The site on this bacterial YlxR domain-containing protein poses a mixed chemical problem. Glutamates and arginines lie among leucines and a phenylalanine, so a binder has to cover greasy surface while leaving charged groups with either water or a partner. Here the binder is a nanobody, and each design is ranked against the baseline, the best design so far. Every structure and binding outcome is computed, and none is measured.

Target sequence: MNKQKGKRVRHIPQRTCVGCRQINDKRELVRVVRTPEGVQIDRTGKLAGRGAYLHALRSCWIKGLKGALANALKTQLSSQDQALLESFLAELPEESELEETS

Starting nanobody: EVQLVESGGGLVQAGGSLRLSCAASGFTFEFKTMGWYRQAPGKQRVVVASILSGAPPRYANSVKGRFTISRDNAKNTVYLQMNSLKPEDTAVYYCARIRGRSKGGRVSWGQGTQVTVSS

Backbone model:
């Protein structure tokens, strides 16, 4: 006899980008985590701690570094934290860098 | 010295699949934005997909849902899985270190690999 399995999972956790304040599927956002060693970018999804989310967009990261990220993480960003976050910002493309013209 | 070596191109019938690989060396691969460009005959080189660890991958609209970019940081390798190929996907495909805030002269390219999709 066949067992029925509930395979339909329709909701994916939603998170607010602290830069632009839009709500998105968390898989569309970058997670930044406060750890005892400082602020880290969660590249694996496995870091423990208070997290905040930003789009992988330069405009959102600029707002994040202006105060939104520190506020969301309930911490001050050290100079080391700032340097790490700025190095990630430097790797983000502009919104128009993906070619849309043909 | 930055080196990018593409492989996996070839001739395939429409509707088929190919997987491109790009072996990278000469830079700190893990934290860099990598991607694939393509250049069709007589056309400009355009970005197809990009990937940065910790961020979702990005795709050109013409390939979204058909192509998947991925990376293996332990092997310093970027992949492009191309499914449901169409004749208009025919191009030379280039692996690239994609610009973020860098000046344009800092983009590094591979030699390219030919992908030909027959109807």
């Amino acid at each position: 006899m066949n067992k029925q399995k509930g395979k339909r999972v329709r909701h994916i956790p939603q998170r607010t980008c602290v830069g632009c304040r839009q709500i998105n599927d968390k898989r569309e956002l970058v997670r930044v985590v406060r750890t005892p060693e400082g602020v880290q970018i969660d590249r694996t999804g496995k870091l423990a701690g208070r997290g905040a989310y930003l789009h992988a967009l330069r405009s959102c990261w600029i707002k994040g570094l202006k105060g939104a990220l520190a506020n969301a993480l309930k911490t001050q960003l050290s100079s080391q934290d700032q340097a790490l976050l700025e190095s990630f910002l430097a790797e983000l493309p502009e919104e128009s860098e993906l070619e849309e013209t043909s | 010295e930055v080196q990018l070596v593409e492989s996996g191109g070839g001739l395939v019938q429409a509707g088929g699949s190919l997987r491109l690989s790009c072996a990278a060396s000469g830079f700190t691969f893990e934290f860099k934005t990598m991607g694939w460009y393509r250049q069709a005959p007589g056309k400009q080189r355009v970005v197809v997909a990009s990937i940065l660890s910790g961020a979702p991958p990005r795709y050109a609209n013409s390939v979204k849902g058909r192509f998947t970019i991925s990376r293996d940081n332990a092997k310093n390798t970027v992949y492009l899985q191309m499914n449901s190929l169409k004749p208009e996907d025919t191009a030379v495909y280039y692996c690239a270190r994609i610009r973020g805030r860098s000046k344009g002269g800092r983009v590094s390219w591979g030699q390219g690999t030919q992908v030909t999709v027959s109807s």

Numbering runs sequentially along each chain, without an antibody scheme.

## Design 1: positions 33, 55 and 100

The variant with T to V at position 33, A to G at 55 and G to K at 100 is predicted to have much lower affinity. It cannot be placed reliably on the target. Valine lacks the hydroxyl that T33 uses to hydrogen bond with target E91, a plausible cause, though the mutations are not separated.

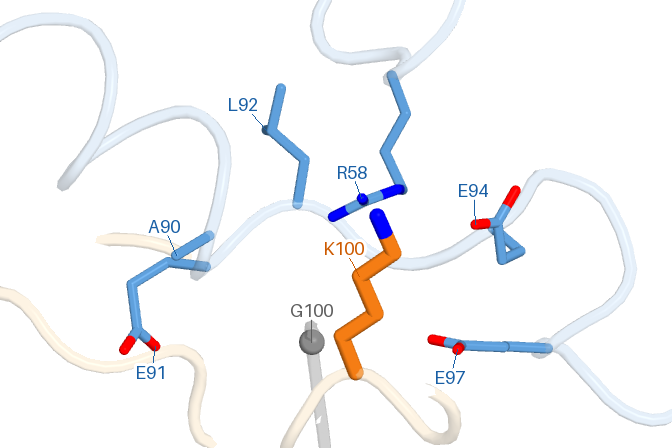
G to K at position 100, laid onto the earlier pose near target A90, E91 and E94, with the old side chain gray, the new one orange and target residues blue. Here and below, any dashes link polar atoms that lie close in one sampled model; the description keeps to bonds found in a majority of the models.

## Design 2: position 31

Provided F to H at position 31 is present, the binder's hold is expected to tighten. In CDR1, either ring rests against target R43. Histidine is smaller and more polar, which may suit that charged neighbor, although the contact itself is unchanged. This becomes the baseline.

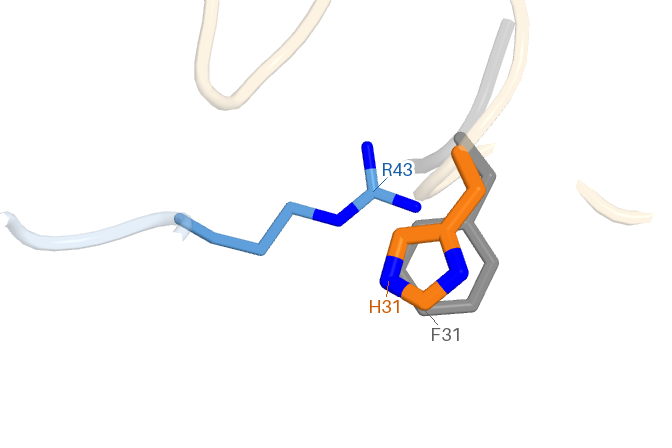
F to H at position 31, beside target R43.

## Design 3: positions 53 and 58

Against the baseline, S to E at position 53 with R to Y at 58 computes as better. In CDR2, E53 keeps the backbone hydrogen bond to target R43 and now lies against it, bringing opposite charges together. Binder position 58 still touches target L98 but trades a hydrogen bond to the target backbone at A56 for one at E99.

Binder N61 and R101 also gain backbone hydrogen bonds to target E99 and E94, respectively. Neither mutation can be credited alone, and both carry forward.

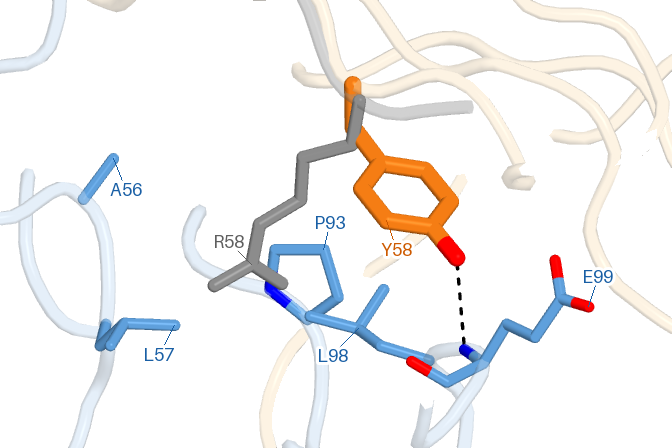
R to Y at position 58, near target A56, L98 and E99.

## Design 4: positions 31 and 101

The variant with H to F at position 31 and R to G at 101 is predicted to lower affinity sharply. F31 still meets target R43, but G101 gives up the arginine's packing and backbone hydrogen bond with target E94. Binder E53 also loses its bond to target R43, so the cost may extend across both CDR2 and CDR3.

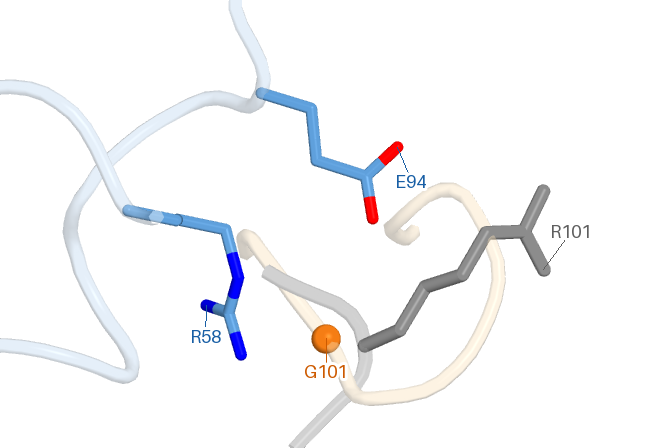
R to G at position 101, near target R58 and E94.

## Design 5: positions 54 and 100

With G to S at position 54 and G to R at 100, the modelled hold loosens greatly. S54 presses against target R43, while R100 touches target A90 without the glycine's backbone hydrogen bond. The nanobody shifts, and CDR1 loses contacts with target R43 and E91. One or both glycines may sit where a side chain is hard to accommodate.

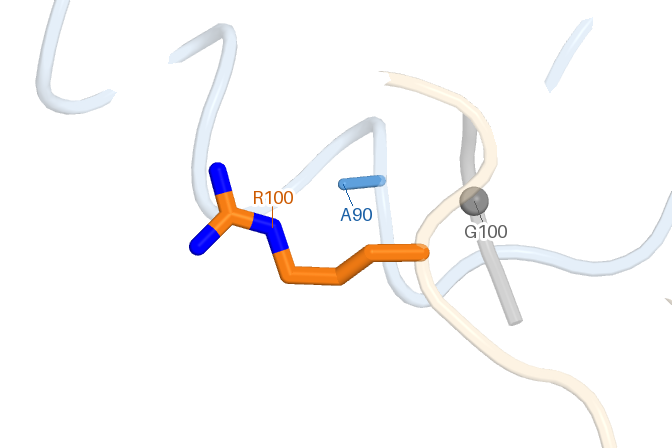
G to R at position 100 near target A90, with the old binder laid onto the new pose.

## Design 6: positions 31, 57 and 101

Relative to the baseline, H to F at position 31, P to I at 57 and R to G at 101 compute as far worse. The pose moves, and positions 31 and 101 let go of target R43 and E94. Position 57 has no lasting contact before or after, leaving its role unclear.

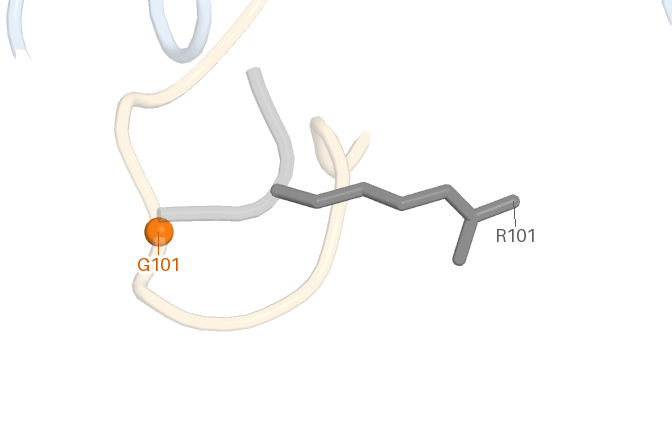
R to G at position 101, with the old binder laid onto the new pose and no target residue close enough to draw.

## Design 7: positions 58, 101 and 102

The variant with Y to R at position 58, R to G at 101 and S to G at 102 is predicted to preserve affinity. Hydrogen bonds to target E99, E94 and R58 disappear. In exchange, binder R58 bonds to the backbone of target A56, G101 to that of target L92, and T33 adds a bond to target E91. The trades appear to cancel, and the baseline stays.

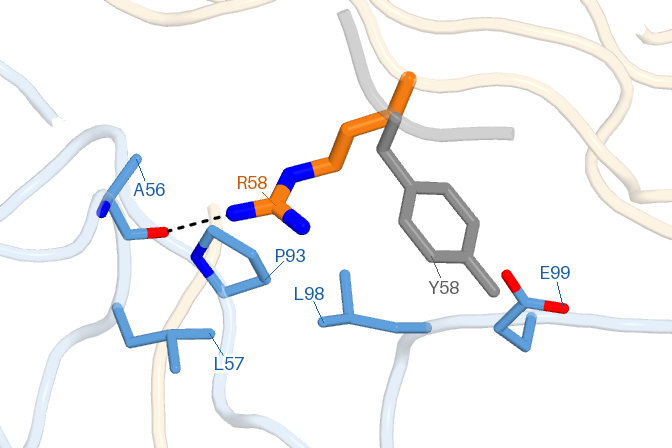
Y to R at position 58, near target A56, L98 and E99.

## Design 8: position 101

With R to G at position 101 alone, the hold is expected to loosen. Glycine loses the grip on target E94 and only grazes target A90. The nanobody shifts, giving up CDR1 contacts while framework residues Y37 and R45 engage target E94 and E97. In this baseline, the arginine seems to help keep the pose in place.

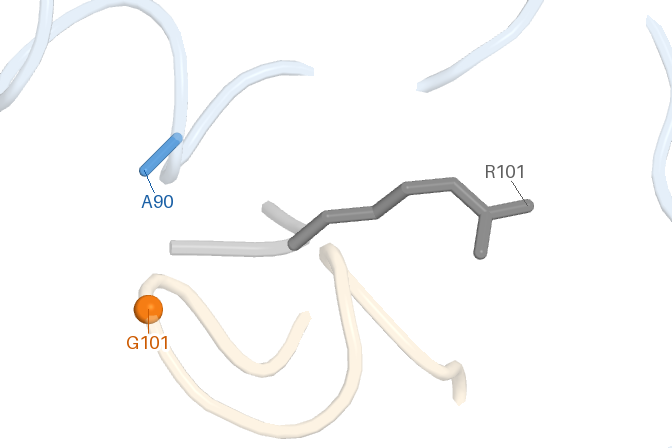
R to G at position 101 near target A90, with the old binder laid onto the new pose.

## Design 9: positions 100 and 102

Against the baseline, G to Y at position 100 with S to D at 102 computes as worse. Y100 keeps the backbone bond to target A90 and leans on target R58, but D102 loses the serine's hydrogen bond to that arginine. The pose again moves at CDR1's expense, which may outweigh the added aromatic contact.

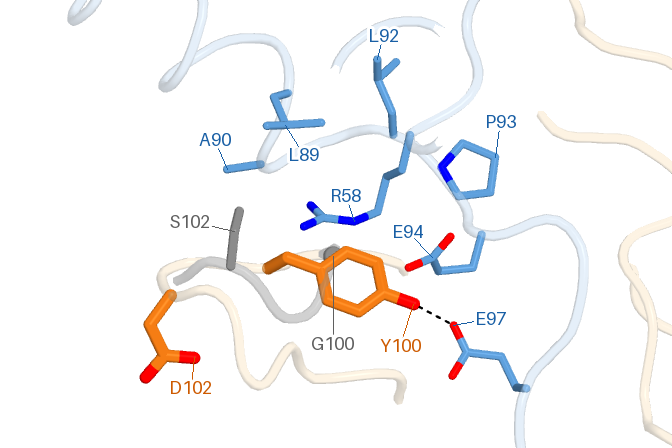
G to Y at position 100 and S to D at 102, near target R58, A90 and E94.

## Design 10: positions 100 and 101

The variant with G to M at position 100 and R to D at 101 has much lower predicted affinity. M100 retains the backbone bond to target A90, but D101 drops away from target E94, and CDR1 contacts are lost as the binder shifts. Putting a negative charge beside a glutamate plausibly turns attraction into repulsion.

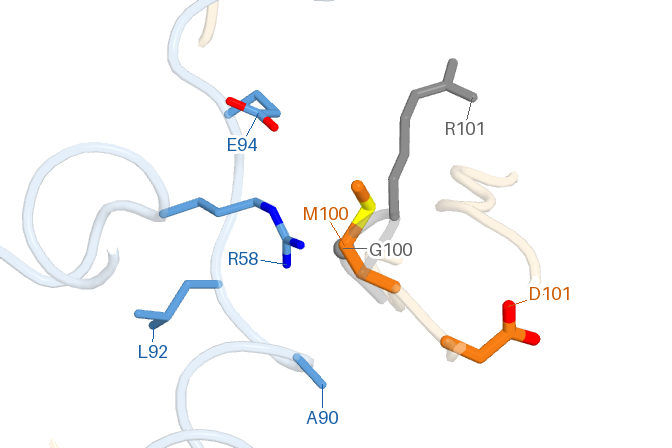
G to M at position 100 and R to D at 101, near target R58, A90 and E94.

## Design 11: position 55

Provided A to W at position 55 is present, the hold is expected to loosen greatly. Alanine just brushes target V30 and A56. Tryptophan reaches target V30, I41, D42, R43 and F88, but in a different pose. The large ring probably cannot fit the original arrangement, so its extra contacts come at a price.

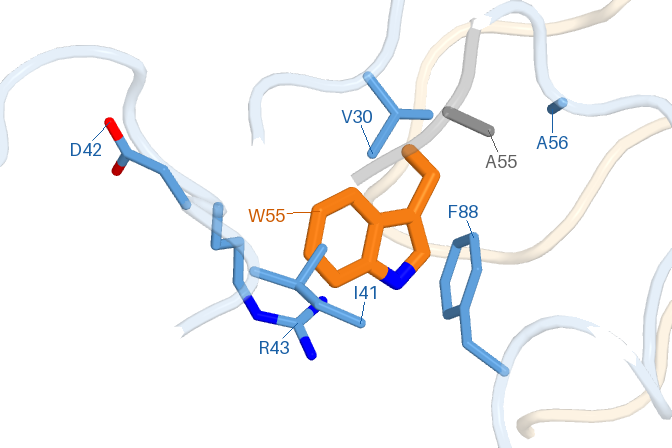
A to W at position 55, among target V30, I41, D42, R43 and F88.

## Design 12: positions 56 and 58

Compared with the baseline, P to G at position 56 with Y to K at 58 computes as far worse. No dependable binding arrangement emerges. P56 normally sits against target E28 and Y58 against target L98, and replacing both rings with flexible residues may leave CDR2 poorly organized.

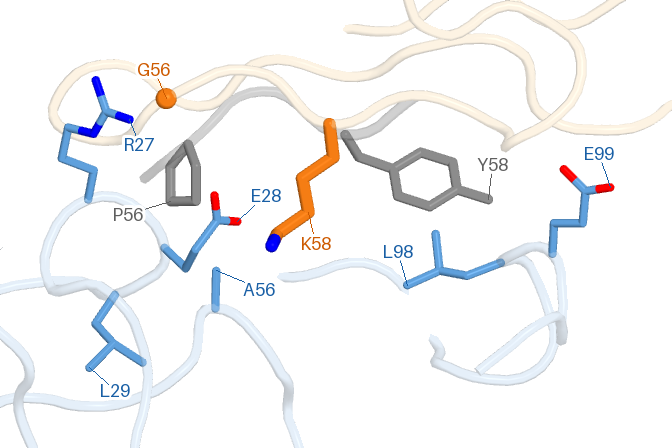
P to G at position 56 and Y to K at 58, laid onto the earlier pose near target E28, L98 and E99.

## Design 13: position 33

The variant with T to S at position 33 is predicted to lower affinity. Serine still bonds to the backbone of target E91, but the bond from its own backbone is lost, and the shifted binder loses contacts with target R43. Since both residues carry a hydroxyl, threonine's methyl group probably helps set the local geometry.

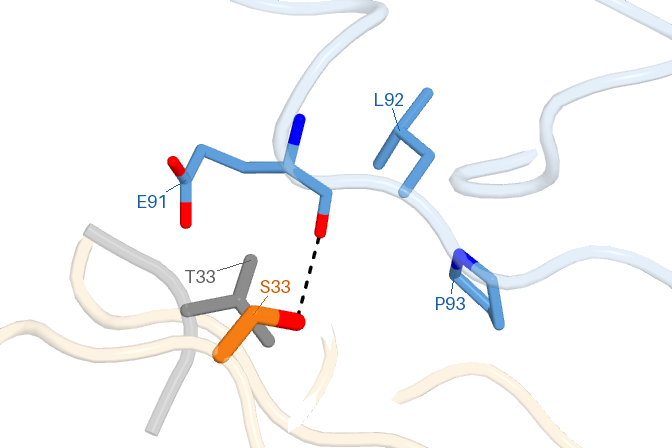
T to S at position 33, beside target E91, L92 and P93.

## Design 14: positions 33 and 97

With T to I at position 33 and R to Y at 97, the modelled hold weakens drastically. The binder has no convincing placement. Both original residues engage target E91, T33 through hydrogen bonds and R97 through a salt bridge, so losing the hydroxyl and the charge together likely leaves that glutamate poorly partnered.

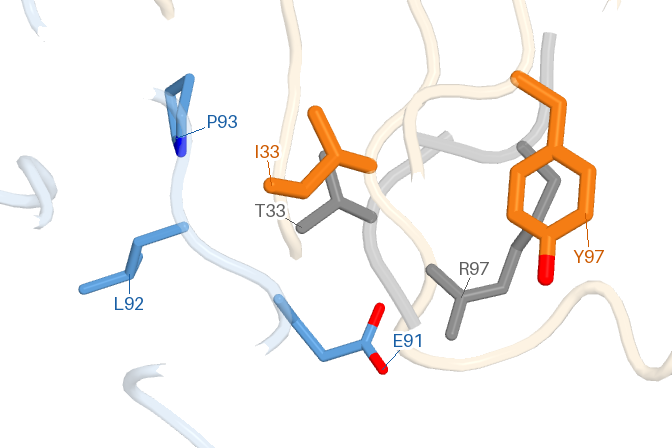
T to I at position 33 and R to Y at 97, near target E91, L92 and P93.

## Design 15: position 50

Against the baseline, S to K at position 50 computes as far worse. Serine only skims target P93, yet with lysine the complex cannot be modelled with confidence. A light contact can still mark a cramped spot, and this one may have no room for a long, charged side chain.

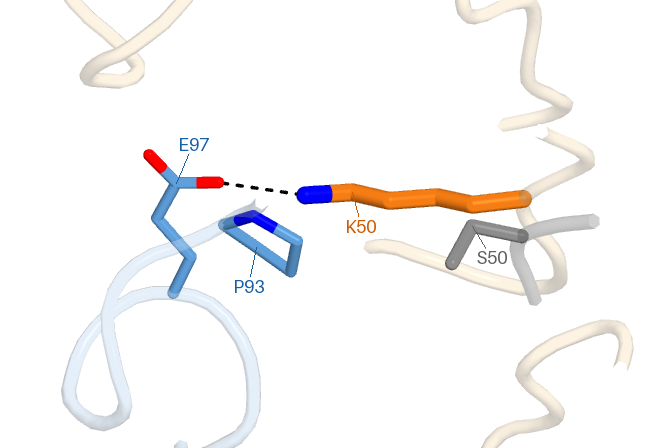
S to K at position 50, near target P93 and E97.

## Design 16: positions 57, 58 and 101

The variant with P to I at position 57, Y to R at 58 and R to G at 101 is predicted to enhance affinity. The contacts do not explain why. I57 has no steady partner, binder R58 keeps the contact with target L98, and hydrogen bonds to target E94 and E99 are lost.

Context evidently matters, since G101 is unfavorable alone in design 8, and I57 with G101 fares badly in design 6, alongside binder F31 and Y58. All three mutations carry into the new baseline.

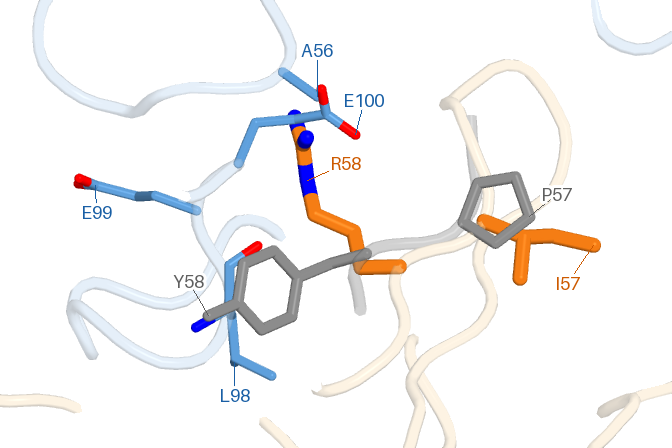
Y to R at position 58 and P to I at 57, with target A56, L98, E99 and E100.

## Design 17: positions 52, 58 and 97

With L to N at position 52, R to N at 58 and R to S at 97, the hold is expected to loosen severely. No trustworthy pose remains. The mutations remove the leucine lying against target F88 and E91, the arginine against target L98, and the salt bridge to target E91. Short polar replacements probably cannot do these jobs, though their separate costs are unknown.

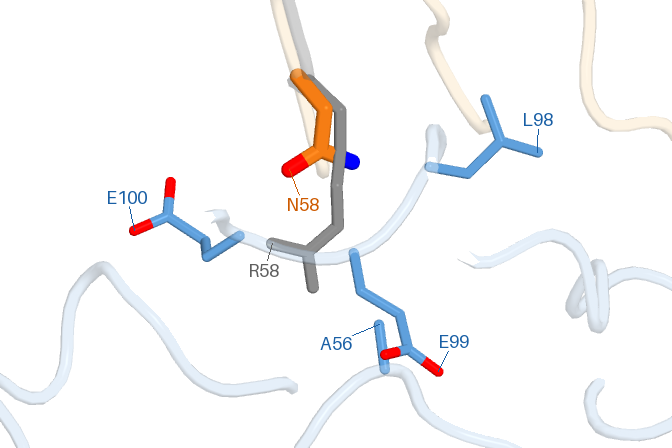
R to N at position 58, laid onto the earlier pose near target A56 and L98.

## Design 18: positions 55 and 104

Relative to the baseline, A to I at position 55 with G to Y at 104 computes as worse. I55 sits more firmly against target V30 and A56, while Y104 finds no stable partner. Despite new hydrogen bonds elsewhere, binder E53 stops resting on target R43, perhaps because the added bulk nudges CDR2.

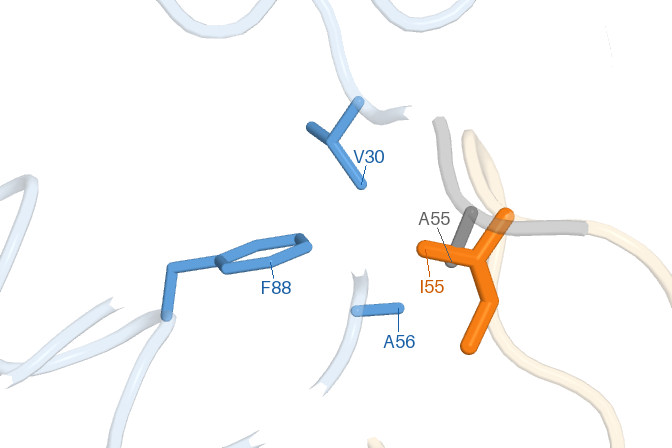
A to I at position 55, beside target V30, A56 and F88.

## Design 19: position 104

The variant with G to Y at position 104 alone is predicted to leave affinity about the same. Glycine's contact with target E94 is marginal, and tyrosine makes no lasting one. This points to I55 as the likelier burden in design 18. The baseline stays.

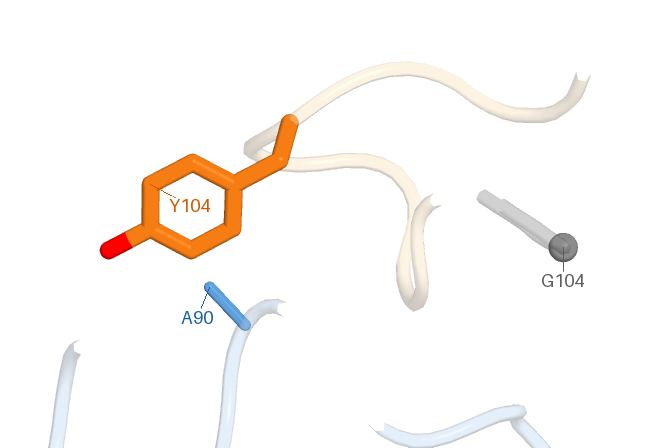
G to Y at position 104, with target A90 shown and the old binder laid onto the new pose.

## What the predictions favor

Design 16 is the best overall, with predicted binding far better than the start. It differs by F to H at position 31, S to E at 53, P to I at 57 and R to G at 101.

Final nanobody: EVQLVESGGGLVQAGGSLRLSCAASGFTFEHKTMGWYRQAPGKQRVVVASILEGAPIRYANSVKGRFTISRDNAKNTVYLQMNSLKPEDTAVYYCARIRGGSKGGRVSWGQGTQVTVSS

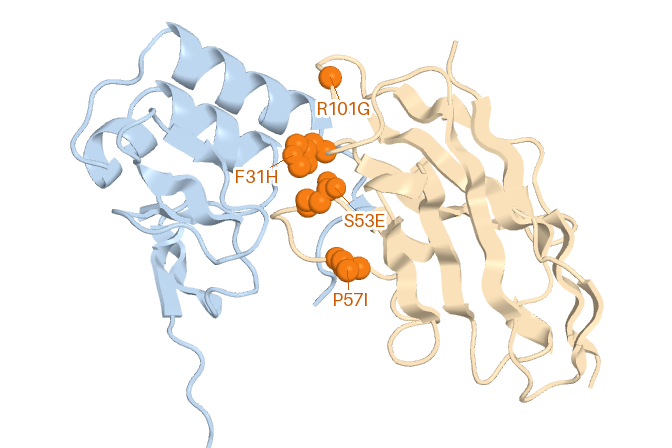
The final complex, with the target pale blue, the binder pale orange and side chains that differ from the start as orange spheres.

The predictions favor a binder that surrounds target E91, with threonine at position 33 for hydrogen bonds, arginine at 97 for a salt bridge, and K32 and L52 for packing. At target R43, they prefer histidine to phenylalanine at binder position 31, with E53 alongside. Nonpolar surface does much of the rest: binder L52 meets target F88, I98 meets target P93, P56 lies against target E28, and binder V47 and R58 cover target L98.

Positions 57, 58 and 101 are best judged together, with isoleucine, arginine and glycine the favored combination. Small residues are preferred at 50 and 55, and probably at 54 and 100, although those glycines change only alongside other mutations. The predictions argue against stripping target E91 of its partners, and against adding bulk that wins local contacts while pulling the binder away from target R43 and E91.